# Nanobody design against a gamma-butyrobetaine hydroxylase-like domain

The target was a bacterial gamma-butyrobetaine hydroxylase-like N-terminal domain-containing protein, possibly just one domain of it. The binding site lay mostly on β-strands near its N-terminus and in its second half. All structures and outcomes here were predicted by a model, so experiments might show different effects on binding.

Target sequence: MAKPSTIQLIGTELCIIWDDGSESYFPAEFLRTHSPSAQNIGEKDIFGNQYGGTGPKEFPGVTIVGWDLVGNYAIRPNFSDGHSSGLFSWEYLKGLEAKL

Starting nanobody (VHH): DVQLVESGGGLVQPGGSLRLSCAASGFTIYDYDMGWFRQAPGKEREFIGAITAGDGILYYAISERGRFTISRDNSKNTLYLQMNSLRPEDTAVYYCAASSDRDSASTRAEAFDYWGQGTLVTVSS

Predicted complex (target, then binder):
Amino acid sequence: MAKPSTIQLIGTELCIIWDDGSESYFPAEFLRTHSPSAQNIGEKDIFGNQYGGTGPKEFPGVTIVGWDLVGNYAIRPNFSDGHSSGLFSWEYLKGLEAKL
Amino acid sequence: DVQLVESGGGLVQPGGSLRLSCAASGFTIYDYDMGWFRQAPGKEREFIGAITAGDGILYYAISERGRFTISRDNSKNTLYLQMNSLRPEDTAVYYCAASSDRDSASTRAEAFDYWGQGTLVTVSS
């Protein structure tokens, strides 16, 4: 189970140093695109109709301006476009790293 | 009585290093989120970095590029800020802060309940 030891912003990337010593670097735009919020991802009902998720799919120039740590399991970044509803668990972030 | 007392500020030349201390009393710093902020004249208070209660997760502001390092010494009940490669832009009053809310670690000043009086750091030749 991954757990951070240090979290910092380097340029426009969120850097996480994990407790095993490994490092992950996530561009802010990448995180914004993959934010796990209902407004970003959308929802489908049992009939397949899409609700939400109507916002932009690309976020050029977005940066991270702050964050909150939620419990011991997640980070909620505050993005420069006002988006702060995405809760990124440490496990979710490790899964995203494979897509970089 | 909860009290935070910063020390170690002063005049330093550009490129120099300085270590700030924050001595805490009235509580055990292991049990609190502990952080550093600074405020330059005419500017809003700026988050530098913090360490979470217990687990000790460190988190830092975007602009520091690893020049500033936070540590805590639980045996001395003291928080430290090591500042390297100092620049005139780092001139500010530096504040130590603490939050009793273990589940809401944050970069926002409003999340911190207790504040020291500050220590002045001046970076100038």

Numbering was sequential along each chain, not by an antibody scheme. Initially, the binder's CDR2 and adjoining framework paired with the backbone of target Ser5 and Ile7, while CDR3 paired with target Trp67 and Leu69. All mutations were in the binder, and were carried forward only where stated.

## Trial 1: Ile29Val, Ser99Asp, Ser100Asp

Ile29 in CDR1 and Ser99 and Ser100 in CDR3 had no consistent contact with the target. The variant came out ahead of the starting design in the prediction and became the current lead. The new residues also made no lasting contacts, leaving the gain unexplained.

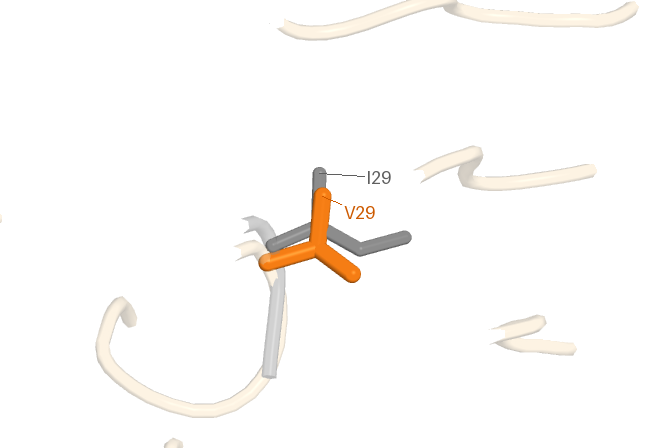
Ile29Val, with the old side chain gray and the new orange; target residues, blue in close-ups, are too distant to appear here. The close-ups each come from a single predicted structure, whose polar contacts are dashed; some don't hold up in repeat predictions, and the text doesn't count them.

## Trial 2: Asp55Ser, Tyr59Arg, Asp103Ser

In CDR2, Asp55 grazed target Asn72, and Tyr59 rested against target Ile7, Trp67 and Leu69. Asp103 in CDR3 formed a backbone hydrogen bond with target Gly71. The mutations were predicted to weaken binding. Both serines preserved the earlier contacts, but Arg59 lost Ile7. A positive charge may have suited this hydrophobic patch poorly, though it was not tested alone here.

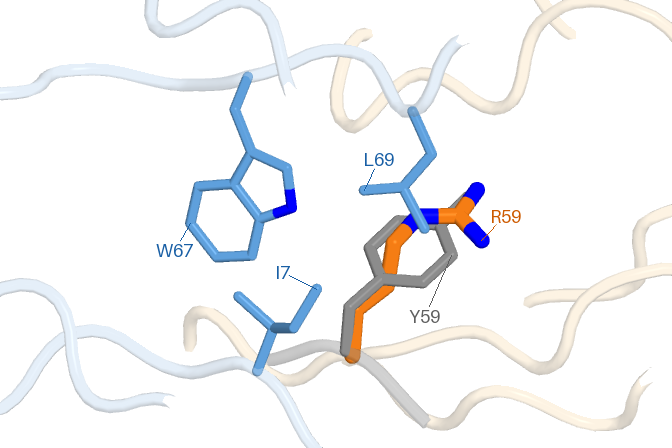
Tyr59Arg beside target Ile7, Trp67 and Leu69.

## Trial 3: Asp103Gly

Asp103 held target Gly71 through its backbone. Glycine came out behind the current lead in the prediction. The hydrogen bond gave way to glancing contact with target Leu69 and Gly71. Since serine had retained that bond, glycine's flexibility may have loosened the loop.

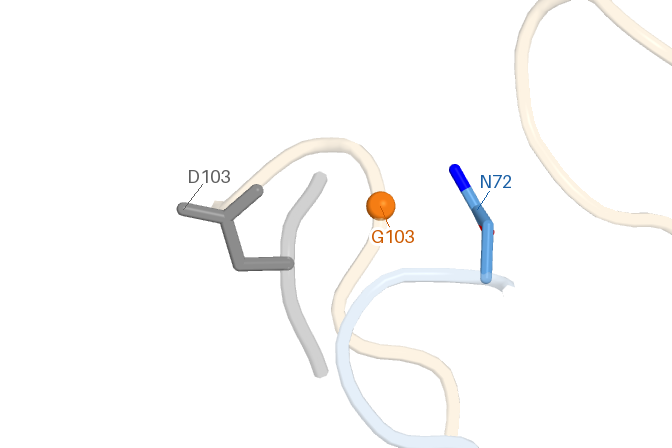
Asp103Gly near target Asn72.

## Trial 4: Tyr59Lys

The ring of Tyr59 lay against target Ile7, Trp67 and Leu69. Lysine was predicted to weaken binding greatly, and the complex could not be modelled reliably. Together with the arginine result, this suggested that the patch disfavored positive side chains.

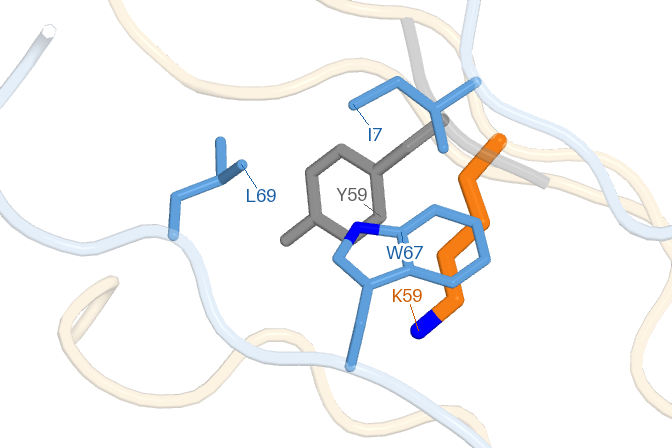
Tyr59Lys with target Ile7, Trp67 and Leu69.

## Trial 5: Leu58Arg, Ser104Tyr, Ser106Asp

Leu58 in CDR2 paired with the backbone of target Ser5 and Ile7 and leaned on Thr6. In CDR3, Ser104 brushed target Leu69, and Ser106 hydrogen-bonded to target Asp68. The prediction put this variant far behind, with no dependable binding geometry. Repulsion between Asp106 and target Asp68 was one possible cause.

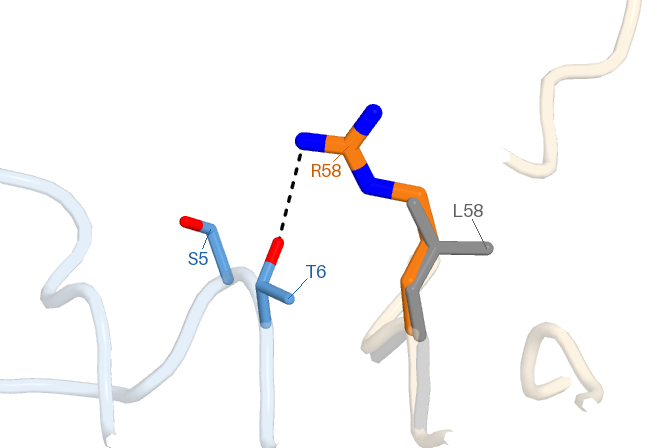
Leu58Arg beside target Ser5 and Thr6.

## Trial 6: Asp55Tyr, Leu58Ile, Ser106Tyr

Asp55 lightly touched target Asn72, Leu58 ran alongside target Ser5 to Ile7, and Ser106 bonded to target Asp68. Binding was predicted to weaken sharply. The binder's placement became uncertain. Tyrosine may have been too bulky at position 106, but the other mutations could also have contributed.

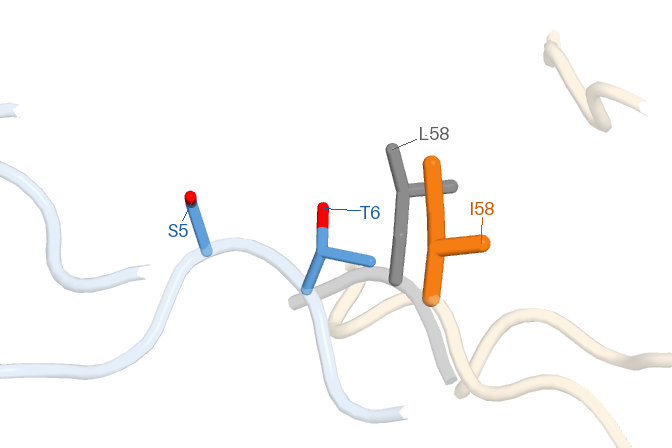
Leu58Ile next to target Ser5 and Thr6.

## Trial 7: Asp55Thr, Asp100Arg, Ser104Tyr

Asp55 and Ser104 only skimmed target Asn72 and Leu69, respectively, and Asp100 had no stable target partner. The combination was predicted to strengthen binding and became the current lead.

Thr55 and Arg100 gained no contacts, whereas Tyr104 hydrogen-bonded to target Asp68 and Arg76 and packed against Asp68 and Val70. Its ring and hydroxyl offered the likeliest explanation, although this trial did not isolate them. Ser104Tyr had also appeared in trial 5, where its companions may have masked any benefit.

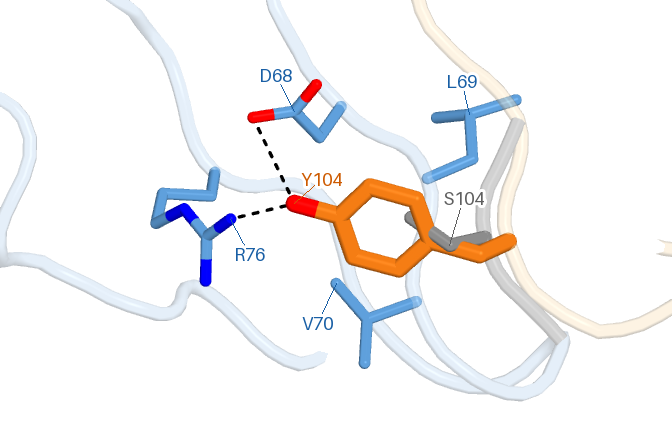
Ser104Tyr among target Asp68, Leu69, Val70 and Arg76.

## Trial 8: Ile57Leu, Ala105Leu, Ser106Gly

Ile57 in CDR2 touched target Ile7. In CDR3, Ala105 met target Leu69 through packing and a backbone hydrogen bond, while Ser106 bonded to target Asp68. This variant came out far behind in the prediction.

Leu57 added contact with target Pro4 and Ser5, but Leu105 and Gly106 merely grazed target Trp67 to Leu69. Binder Asp103 also lost its bond to target Gly71, and binder Tyr104 lost target Asp68. Extra bulk at 105, extra flexibility at 106, or both probably unseated CDR3.

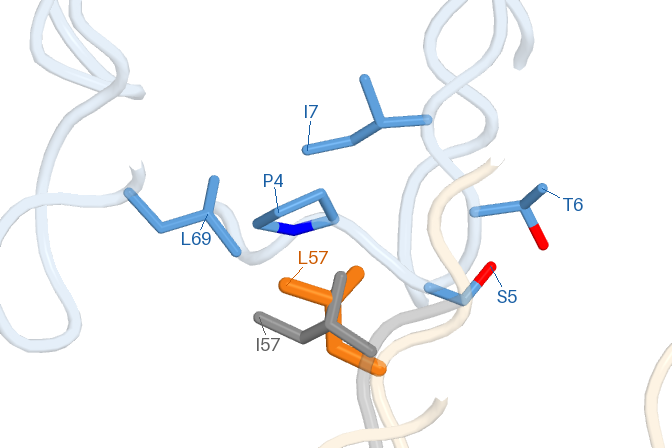
Ile57Leu with target Pro4, Ser5, Thr6, Ile7 and Leu69.

## Trial 9: Arg108Tyr

Arg108 in CDR3 formed a salt bridge with target Asp68. Replacing it was predicted to weaken binding severely, and no trustworthy complex emerged. Neutral tyrosine could not supply the charge pairing, which was probably an important anchor.

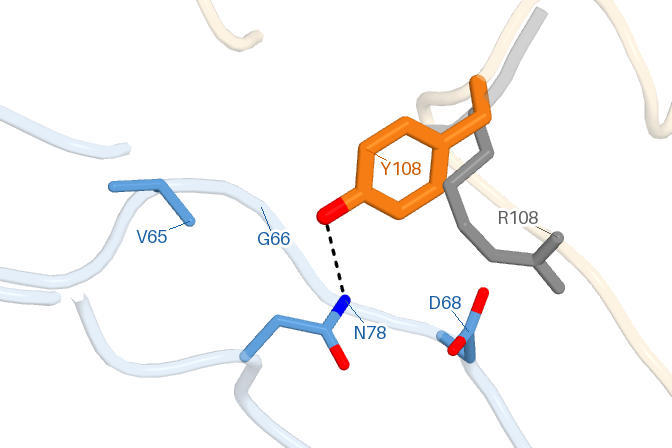
Arg108Tyr near target Val65, Gly66, Asp68 and Asn78.

## Trial 10: Tyr104Ser

Tyr104 engaged target Asp68, Val70 and Arg76. Returning it to serine left the design far behind in the prediction, without a reliable docking arrangement. This supported tyrosine's role in trial 7. Earlier leads had docked with serine, however, so the size of the loss may have depended on Thr55 or Arg100 in the binder.

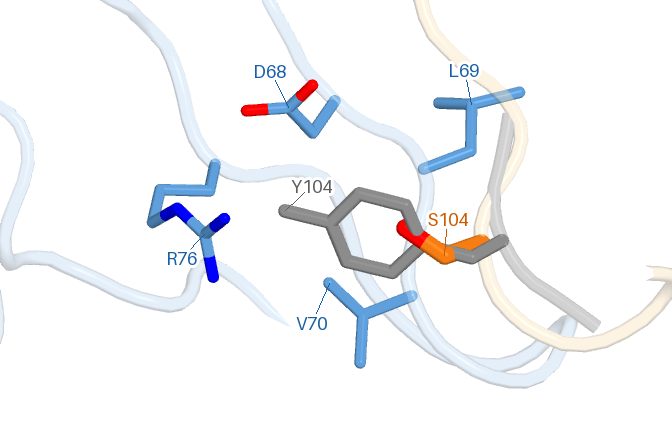
Tyr104Ser beside target Asp68, Leu69, Val70 and Arg76.

## Trial 11: Ile57Leu, Leu58Arg, Ala105Gly

Ile57, Leu58 and Ala105 packed against target Ile7, Thr6 and Leu69, respectively, with the latter two also making backbone bonds. Predicted binding was about unchanged, and the current lead stayed.

Leu57 spread across target Pro4 to Ile7. Arg58 and Gly105 kept their backbone bonds but lost their packing, and binder Tyr104 lost its hold on target Asp68 and Arg76. Gains and losses may have cancelled.

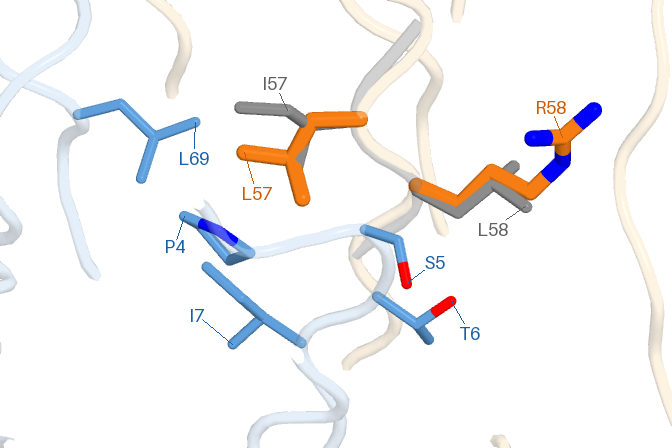
Ile57Leu and Leu58Arg alongside target Pro4 to Ile7 and Leu69.

## Trial 12: Tyr59Glu

Tyr59 still covered target Ile7, Trp67 and Leu69. Glutamate came out ahead in the prediction and was adopted into the current lead. It gave up Ile7, kept the other packing and hydrogen-bonded to Trp67. Its carboxylate plausibly accepted a bond from the indole NH, which the side chains of lysine and arginine could not do.

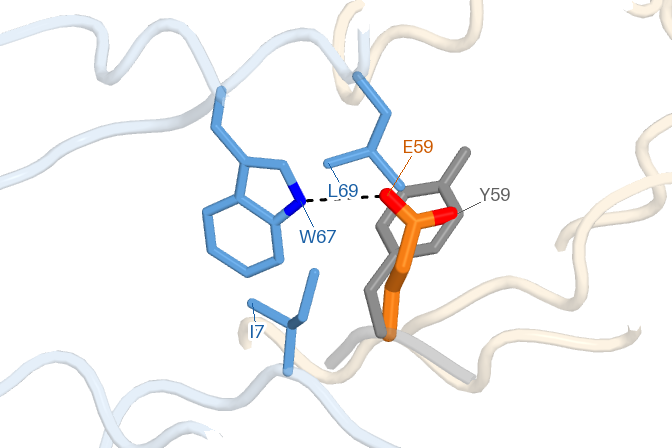
Tyr59Glu with target Ile7, Trp67 and Leu69.

## Trial 13: Ile57Val, Leu58Val, Tyr104Leu

Ile57 and Leu58 lined the target's N-terminal strand, while Tyr104 contacted target Asp68, Val70 and Arg76. The mutations were predicted to weaken binding greatly, and the binder could not be placed with confidence. Leucine lacked tyrosine's hydrogen-bonding hydroxyl, and the shorter valines may also have cost packing.

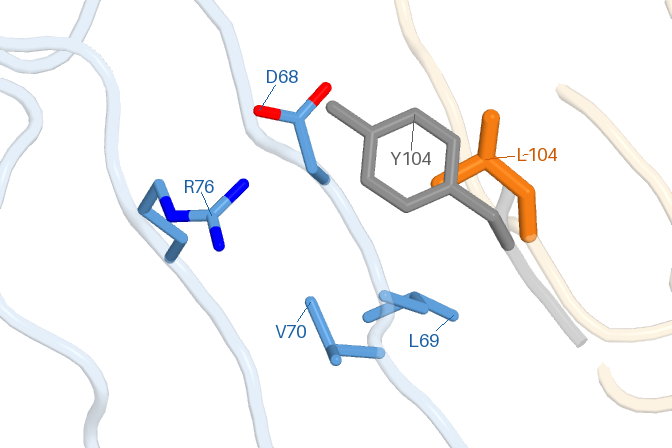
Tyr104Leu, overlaid on the earlier design's pose, with target Asp68, Leu69, Val70 and Arg76.

## Trial 14: Ile57Leu, Glu59Val, Thr107Trp

Ile57 touched target Ile7, and Glu59 bonded to target Trp67. Thr107 in CDR3 sat against target Gly66 and Trp67, bonding to the latter's backbone through both its own backbone and its hydroxyl. In the prediction, the variant fell far behind.

Leu57 broadened its packing, but Val59 lost the hydrogen bond, and Trp107 contacted only target Leu69. Binder Tyr60 lost its backbone bond to target Leu9, and binder Arg108 its salt bridge, although binder Ile62 gained packing with target Leu9 and Val65. The large tryptophan may have shifted the interface, compounding the loss at 59.

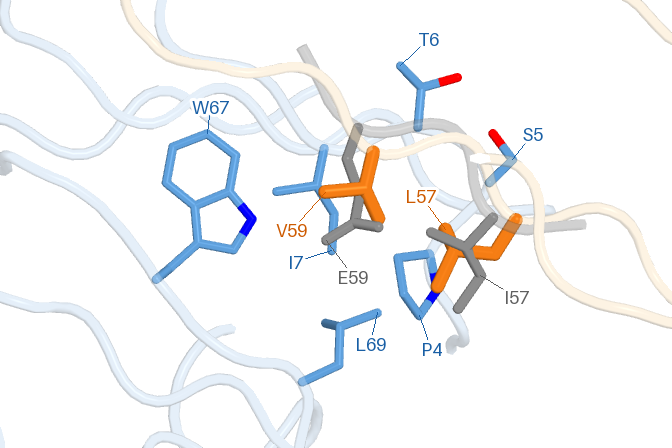
Ile57Leu and Glu59Val with target Pro4 to Ile7, Trp67 and Leu69.

## Trial 15: Ile57Asn, Leu58Asp, Tyr104Arg

Ile57 and Leu58 rested on target Ile7 and Thr6, respectively, and Tyr104 bridged target Asp68 and Arg76. A large weakening of binding was predicted, with no convincing bound structure. The polar CDR2 residues may have sacrificed hydrophobic packing, and Arg104 may have repelled target Arg76.

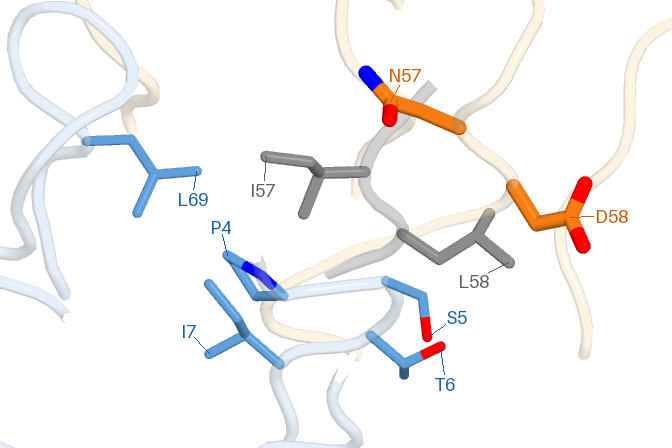
Leu58Asp and Ile57Asn, overlaid on the earlier design's pose, with target Pro4 to Ile7 and Leu69.

## Trial 16: Asp103Met, Tyr104Met, Thr107His

Asp103 bonded to target Gly71, Tyr104 to target Asp68 and Arg76, and Thr107 to target Trp67. The design came out far behind in the prediction. Met103 made no sustained contact, and Met104 only brushed target Leu69. His107 still packed and hydrogen-bonded with Trp67 but lost the backbone pairing. Binder Ile57 gained contact with target Pro4, apparently too little to offset the loosened CDR3.

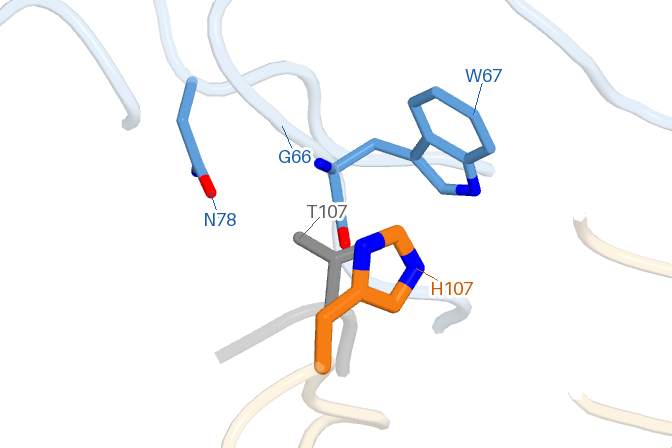
Thr107His near target Gly66, Trp67 and Asn78.

## The final design and what the predictions favored

The best design came from trial 12 and stood far ahead of the start in the prediction. It carried Ile29Val, Asp55Thr, Tyr59Glu, Ser99Asp, Ser100Arg and Ser104Tyr.

Final sequence: DVQLVESGGGLVQPGGSLRLSCAASGFTVYDYDMGWFRQAPGKEREFIGAITAGTGILEYAISERGRFTISRDNSKNTLYLQMNSLRPEDTAVYYCAADRDRDYASTRAEAFDYWGQGTLVTVSS

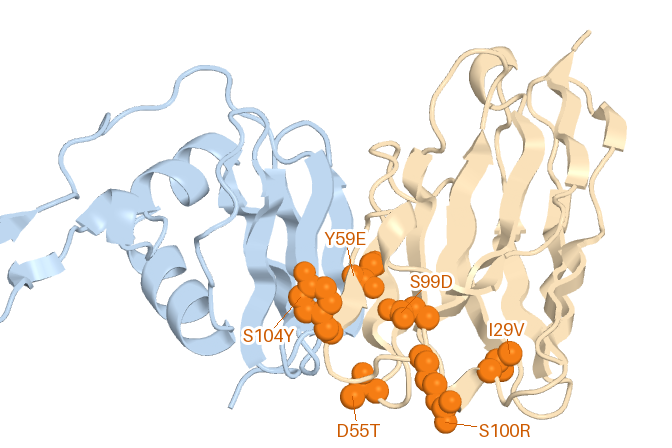
The final complex, with the target pale blue, the binder pale orange and side chains that differ from the start as orange spheres.

The predictions favored a binder that paired with two stretches of target backbone. Binder Leu58 and Tyr60 followed target Ser5, Ile7 and Leu9, while binder Asp103, Ala105 and Thr107 followed target Gly71, Leu69 and Trp67. Framework Arg65 also reached target Glu23 and Tyr25, but was never varied.

Single mutations gave the clearest preferences: glutamate at 59 to hydrogen-bond with target Trp67, tyrosine at 104 to pack and bond around target Asp68 and Arg76, and arginine at 108 to pair with Asp68. Combined mutations more tentatively favored a hydrophobic residue at 57, a small one at 105 and small hydroxyl-bearing ones at 106 and 107. The predictions argued against positive charge at 59, glycine at 103 and, less certainly, bulk at 105 to 107 or negative charge facing target Asp68.